# Editing a minibinder against a BD-FAE-like domain-containing protein

Target sequence: MLNNYLSKASYQAVFLGYNFLPIITWKVLSNPAAEIVAFFNNYRIHKQITYLTVNNYDLKLDIYQSLKNKPHPVVIFIHGGGWVDRPKEVELFFLLPYLKMGFSVVNVGYRLAAESLAPAAVTDCQSALRWTIKNAQKYNFNPEKIIISGYSAGGHLAMTTAMLPTSADEELKVAAVVNWYGITDVKDLLEGPNVQDYALEWMGNQSDRLEIAEDVSPINYVHSELPPIFTVHGDADLSVPYNHAVKFHEALNQANVPNQLLTISGGGHGGFSYSQNLKVYENIEAFFIKNDLWGD

Starting binder: MKKNSPMYIFYFFPDSVPFIYVKDPKKLKAVLKLIKKFLEEGNDDPDLFIDELEKIKEELKNDDDPYDLMVLKFLR

Predicted structure:
Amino acid sequence: MLNNYLSKASYQAVFLGYNFLPIITWKVLSNPAAEIVAFFNNYRIHKQITYLTVNNYDLKLDIYQSLKNKPHPVVIFIHGGGWVDRPKEVELFFLLPYLKMGFSVVNVGYRLAAESLAPAAVTDCQSALRWTIKNAQKYNFNPEKIIISGYSAGGHLAMTTAMLPTSADEELKVAAVVNWYGITDVKDLLEGPNVQDYALEWMGNQSDRLEIAEDVSPINYVHSELPPIFTVHGDADLSVPYNHAVKFHEALNQANVPNQLLTISGGGHGGFSYSQNLKVYENIEAFFIKNDLWGD
Amino acid sequence: MKKNSPMYIFYFFPDSVPFIYVKDPKKLKAVLKLIKKFLEEGNDDPDLFIDELEKIKEELKNDDDPYDLMVLKFLR
Repeated sequence: MLNNYLSKASYQAVFLGYNFLPIITWKVLSNPAAEIVAFFNNYRIHKQITYLTVNNYDLKLDIYQSLKNKPHPVVIFIHGGGWVDRPKEVELFFLLPYLKMGFSVVNVGYRLAAESLAPAAVTDCQSALRWTIKNAQKYNFNPEKIIISGYSAGGHLAMTTAMLPTSADEELKVAAVVNWYGITDVKDLLEGPNVQDYALEWMGNQSDRLEIAEDVSPINYVHSELPPIFTVHGDADLSVPYNHAVKFHEALNQANVPNQLLTISGGGHGGFSYSQNLKVYENIEAFFIKNDLWGD
Repeated sequence: MKKNSPMYIFYFFPDSVPFIYVKDPKKLKAVLKLIKKFLEEGNDDPDLFIDELEKIKEELKNDDDPYDLMVLKFLR
């Protein structure tokens, strides 16, 4: 019965039916982001932009550009998946709230473990930030209001991109970090009770893997000159220990870095309820306002 | 409809549009049943609709894939 309604509504259309009969369309979308961005109006998508070529591998990003007249804030979004996978369906649900808040979004792809082991993903994301700064004028971004955000492994990469030193001839700068349950201590995931298969896979059998893990752990780079950092983390997370967030934000407090840790009581590794996510977005908006990043 | 094809669904209310992603077949069946119910009742309450989606997510919870049912709400 419901399939008859959906077939009449057509697989290619979304209809307004709130007066008598709401029409729901359903379809498998090869490009659901483009249809959603058209719904927002006043946005443009630039897909599959190469920001770095490494050997025979082109690293790509997509830009969801706000068409506001003024230079405006931009969120660099870095996906999760344990550095080994890219679950594309999840990305849309992270980047769309930033579009709703009025930001442009840069959706970054980086080398997964199968292409290159740690620390390749870290240097790739630094290159994506470098590219975004260099191209800010072209896309009407305000280079003083670059926010970097990610979830899980992408939260880790957002933090390393904001925090790790770069070459001496270059300074990469972000205005804030929004960390969704990211790893802050990679070494903790390689040995002992918190060991995780995805972290072992990312490090591979490299002889210096413990040194590499230490070198890419945000907890080892806390200092007073860091941008403001917001973290959300479930206190029942079995993939990234909650204590990663606790120890990290304790270190940020000791360094006098503006920060906020939002704990989701009973929350696991993402998959928060709708009402929990609303609270997270309200807190992110308040965090942006407090740090002068709400400036459409 | 044996194949597990993920589905993105818009549902239009007068002042908002829930946007739903669902890939689990049991959850998809429950979501379609909920849509049918709201259409038949002429129910215009988007918050109740989302509350019912959250019940579906919790009652059919899959700890191995916490993202197999997701929802956002857009204002119109």

All structures here, and all gains, losses and neutral effects, are computed estimates rather than measurements.

## Y67D

Can aspartate replace the binder's loop residue Tyr67?

Prediction: The candidate is expected to be a much weaker binder than the starting design, which remains the template, the best design so far. Tyr67 touches target Val90 and Gly270 and hydrogen-bonds to Tyr181. No reliable pose emerges with aspartate, which probably lacks the necessary reach and nonpolar surface.

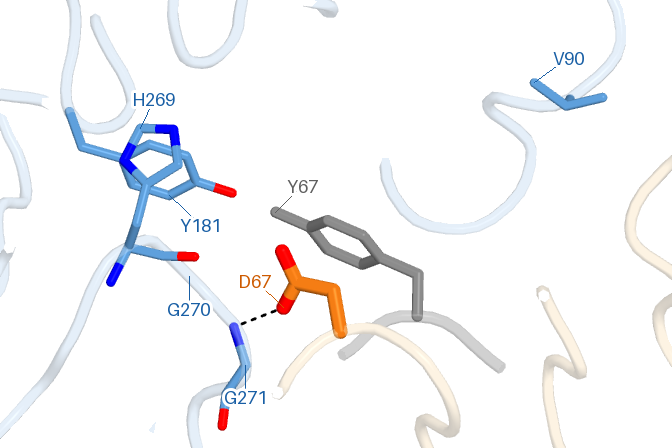
Y67D, with the old side chain gray, the new orange, and target residues, including Val90, Tyr181 and Gly270, blue. Here and below, any dashes link polar atoms that lie close in one sampled model; the text counts only contacts that most of the models share.

## L39E and Y67D

What if L39E, in the first helix, accompanies Y67D?

Prediction: A much weaker binder is again expected. Binder Leu39 only grazes target Leu2, and the candidate cannot be placed reliably. Losing the tyrosine could explain this alone.

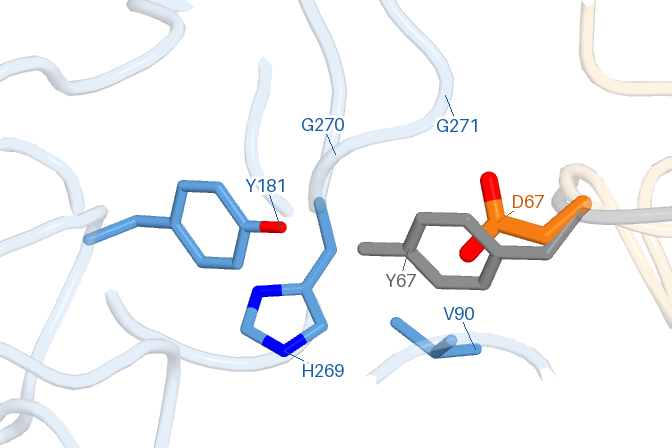
Y67D overlaid on the template's pose, near target Val90 and Tyr181.

## F10L and L39K

What happens with F10L in the first strand and L39K in the first helix?

Prediction: The pair is expected to give a stronger binder and becomes the template. Binder Leu10 keeps phenylalanine's contact with target Ile36, adds Leu29 and forms a backbone hydrogen bond with Lys27. In the shifted pose, binder Tyr8 also pairs with target Leu29, suggesting that strand pairing drives the gain. Binder Lys39 only brushes target Ile23 and Thr25, but neither edit is tested alone.

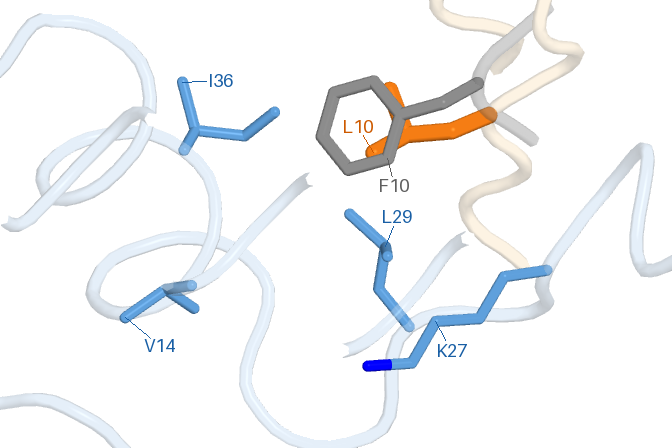
F10L beside target Lys27, Leu29 and Ile36.

## Y11I and F19I

How do isoleucines fare in place of aromatics on the first and second strands?

Prediction: This candidate is expected to be a stronger binder, and both edits carry forward. Binder Ile11 retains contact with target Trp26, while binder Ile19 keeps target Ile36 but gives up Leu29, Leu92, Phe93 and Leu96. Binder Tyr8 now reaches target Leu92 and Phe93, perhaps using the vacated space. Isoleucine's preference for strands may also help.

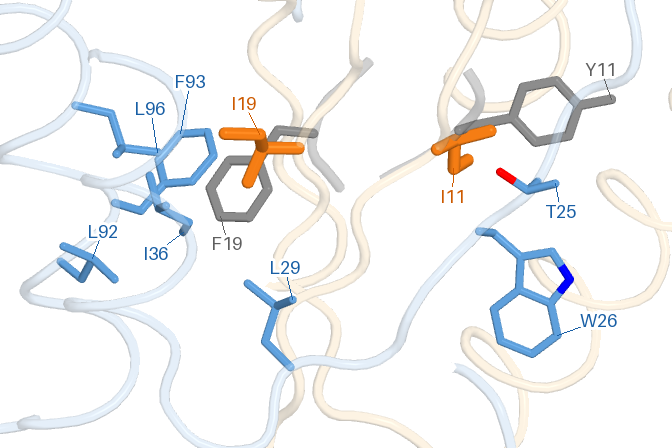
Y11I and F19I with target Trp26, Ile36, Leu92 and Phe93.

## F12A

What follows from trimming the binder's first-strand Phe12 to alanine?

Prediction: Binding is expected to be much weaker. The backbone hydrogen bond to target Thr25 survives, but packing against Thr25 and Phe39 disappears. Strand pairing apparently needs side-chain support here.

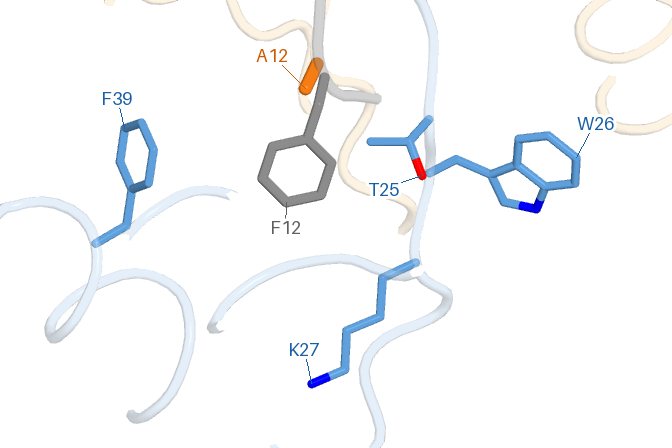
F12A near target Thr25 and Phe39.

## Y8I and I50V

What about Y8I in the first strand with I50V in the second helix?

Prediction: The result is expected to be a much weaker binder. Binder Tyr8 hydrogen-bonds to the backbones of target Glu89 and Phe93, which an isoleucine side chain cannot do. The pose moves, and binder Ile8 pairs with target Leu16 instead of Leu29. Binder Val50 still meets target Tyr274, making Y8I the likelier cause.

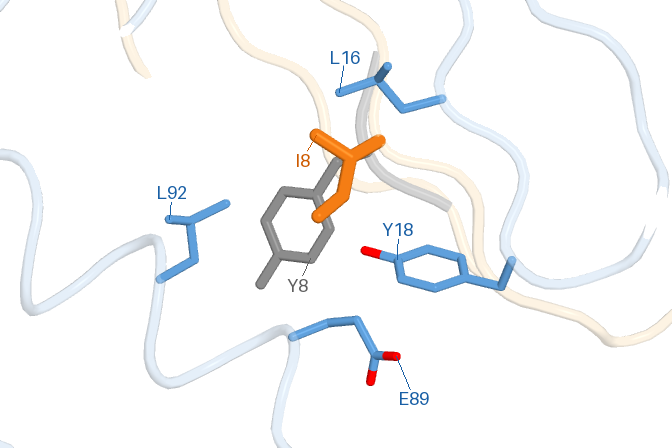
Y8I, with the old binder overlaid on the new pose, near target Leu16, Glu89 and Leu92.

## F13H

Can histidine stand in for the binder's first-strand Phe13?

Prediction: A much weaker binder is expected. Phe13 rests against target Ile24, whereas histidine merely skims target Tyr18 in a shifted pose. Binder Ile11 also loses target Trp26. The more polar ring probably suits this hydrophobic stretch poorly.

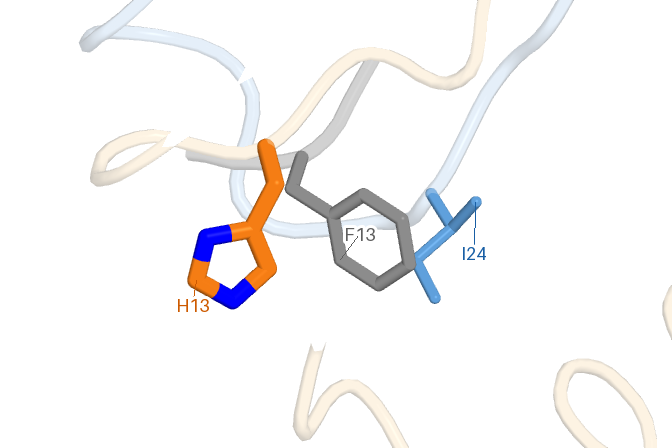
F13H beside target Ile24.

## L10M and Y21E

How does the binder respond to L10M in the first strand and Y21E in the second?

Prediction: It is expected to be much weaker, with no dependable pose. In the template, binder Leu10 contacts target Leu29, and binder Tyr21 lies against target Glu89 and Val90. Glutamate may repel Glu89, though methionine's share is unknown.

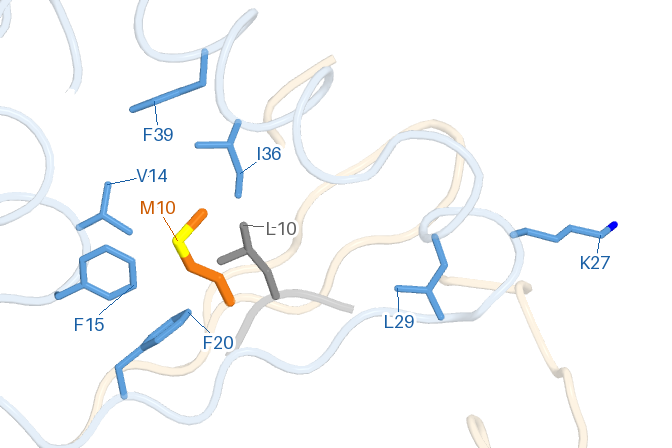
L10M among target Lys27, Leu29, Ile36 and Phe39.

## F74Y

What does adding a hydroxyl to the binder's third-strand Phe74 do?

Prediction: This edit is expected to make a much weaker binder. Phe74 nestles among target Phe40, Leu96 and Lys100, while the candidate has no convincing placement. This largely nonpolar site may lack room or a partner for the hydroxyl.

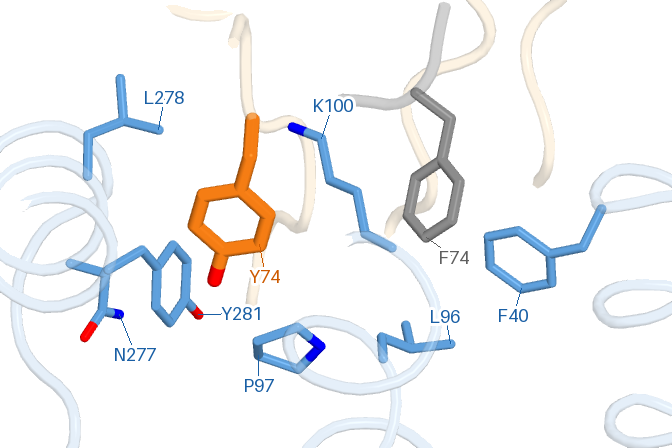
F74Y overlaid on the template's pose, near target Phe40, Leu96 and Lys100.

## K39W and L72G

What comes of combining K39W in the first helix with L72G in the third strand?

Prediction: The combination is expected to be a much weaker binder. Binder Trp39 adds target Pro22 and Trp26 to lysine's contact with Ile24. However, binder Gly72 gives up leucine's packing against target Phe93, Leu96, Pro97 and Tyr281. That loss, perhaps with a looser strand, seems to outweigh any gain.

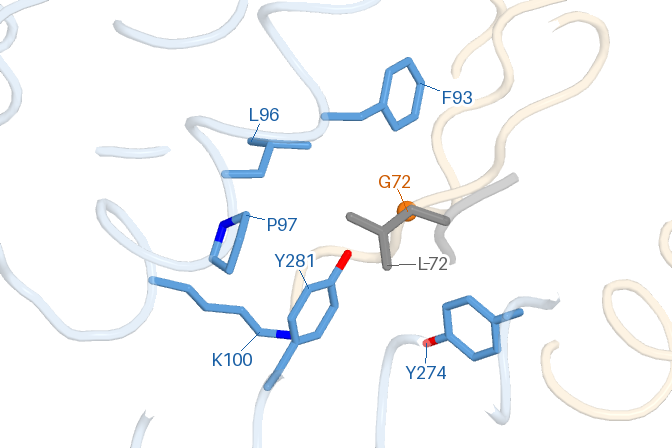
L72G with target Phe93, Leu96, Pro97 and Tyr281.

## P14A and L32V

How do P14A in a loop and L32V in the first helix fare?

Prediction: Much weaker binding is expected. Binder position 14 has no consistent target contact either way, while binder Val32 loses leucine's contact with target Trp26. Shorter reach or a more flexible loop could be responsible.

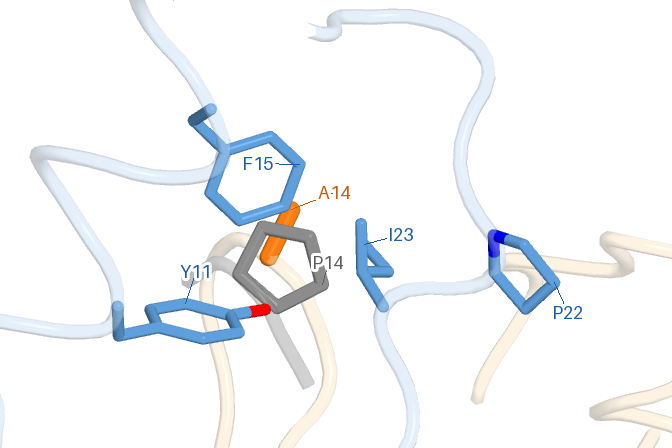
P14A with target Phe15, Pro22 and Ile23.

## V71F

What if the binder's third-strand Val71 becomes phenylalanine?

Prediction: The candidate is expected to be a stronger binder and becomes the template. Both side chains touch target Tyr274, but a ring plausibly covers it better. Binder Lys73 gains a backbone hydrogen bond to that tyrosine, and binder Met70 reaches target Phe94, although some other contacts lapse.

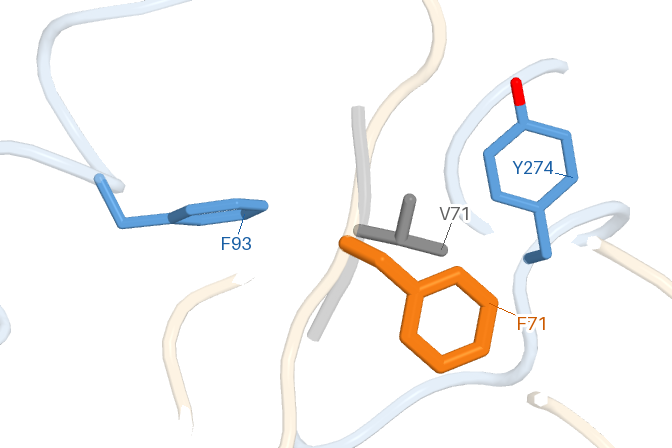
V71F beside target Phe93 and Tyr274.

## M70R

Can arginine replace the neighboring binder residue, Met70?

Prediction: The expectation is a much weaker binder. Methionine lies against target Phe93 and Phe94, whereas arginine hardly reaches Gly271 as the pose moves. This aromatic patch probably disfavors a buried charge.

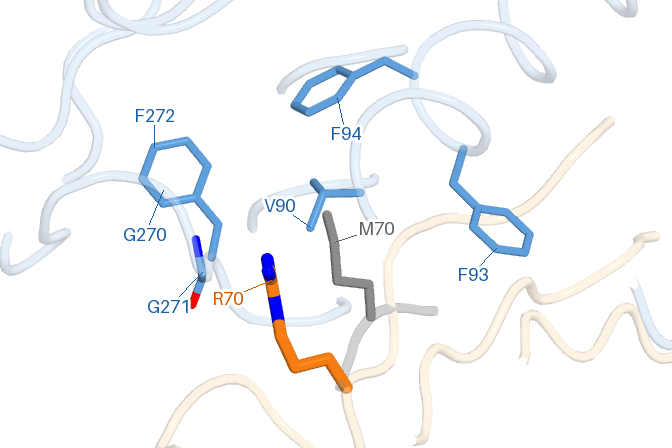
M70R near target Phe93, Phe94 and Gly271.

## F38M and P66G

What is the effect of F38M in the first helix and P66G in a loop?

Prediction: Together they are expected to yield a much weaker binder. Before and after, binder position 38 only grazes target Ile24, and position 66 the loop around target Gly271. These contacts explain little; altered internal packing or loop stiffness may matter.

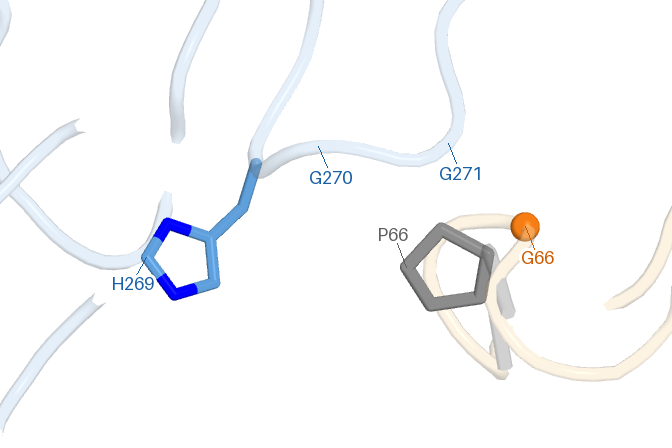
P66G near target His269, Gly270 and Gly271.

## Y21R and E54R

How do arginines fare at binder Tyr21 in the second strand and Glu54 in the second helix?

Prediction: This candidate is expected to be a much weaker binder and lacks a reliable pose. Binder Tyr21 contacts target Glu89, Val90 and Phe93, while binder Glu54 touches target Ser273 and hydrogen-bonds to the Tyr274 backbone. Any attraction between arginine and Glu89 apparently cannot replace these interactions.

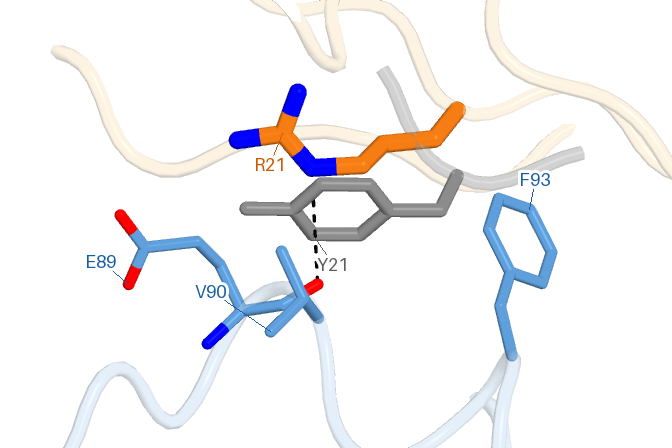
Y21R with target Glu89, Val90 and Phe93.

## Y21F

What happens when binder Tyr21 loses only its hydroxyl?

Prediction: Binding is expected to be about the same, and the template keeps tyrosine. Phenylalanine still touches target Glu89, Val90 and Phe93, suggesting that the ring does the work.

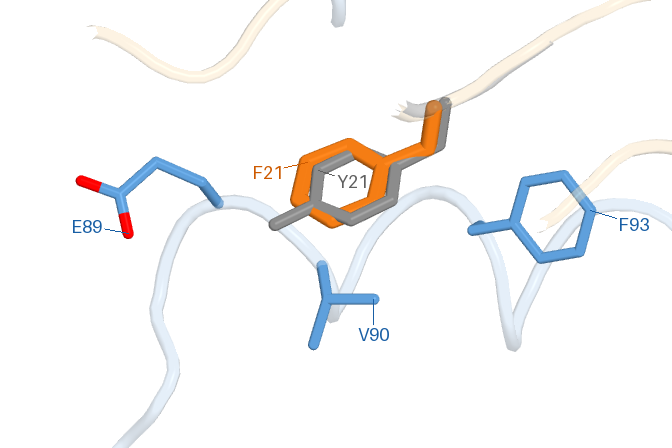
Y21F with target Glu89, Val90 and Phe93.

## I11R and L72G

What if I11R, in the first strand, joins L72G?

Prediction: A much weaker binder is expected, without a trustworthy pose. In the template, binder Ile11 contacts target Trp26, and binder Leu72 meets target Phe93, Tyr274 and Tyr281. Both Gly72 candidates fare poorly, implicating lost leucine packing, though neither isolates it.

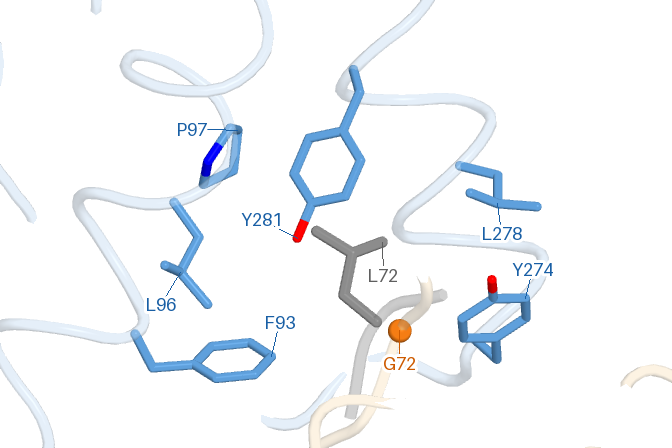
L72G overlaid on the template's pose, near target Phe93, Tyr274 and Tyr281.

## What the predictions favor

The best design carries F10L, Y11I, F19I, L39K and V71F. It has a confidently modelled interface and is expected to be a much stronger binder than the start.

Final binder: MKKNSPMYILIFFPDSVPIIYVKDPKKLKAVLKLIKKFKEEGNDDPDLFIDELEKIKEELKNDDDPYDLMFLKFLR

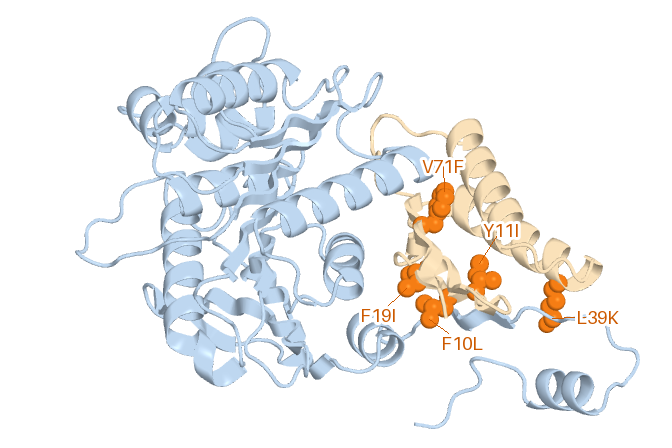
The final complex, with the target pale blue, the binder pale orange and changed side chains as orange spheres.

The predictions favor a binder strand whose positions 8, 10 and 12 pair with the backbones of target Leu29, Lys27 and Thr25. Binder Tyr8 supplies both packing and hydrogen bonds, and phenylalanines suit positions 12 and 13. Aliphatic side chains work at 10, 11 and 19, on the evidence of paired edits.

Across the target's helices, the favored binder residues are hydrophobic: an aromatic ring at 21, Met70, Phe71, Leu72 and Phe74. Binder Tyr67 adds a hydrogen bond to target Tyr181.

The predictions argue against charge at binder positions 67 and 70, and probably 21, and against more polar rings at 13 and 74. They also discourage shrinking position 12, and probably 8 and 72.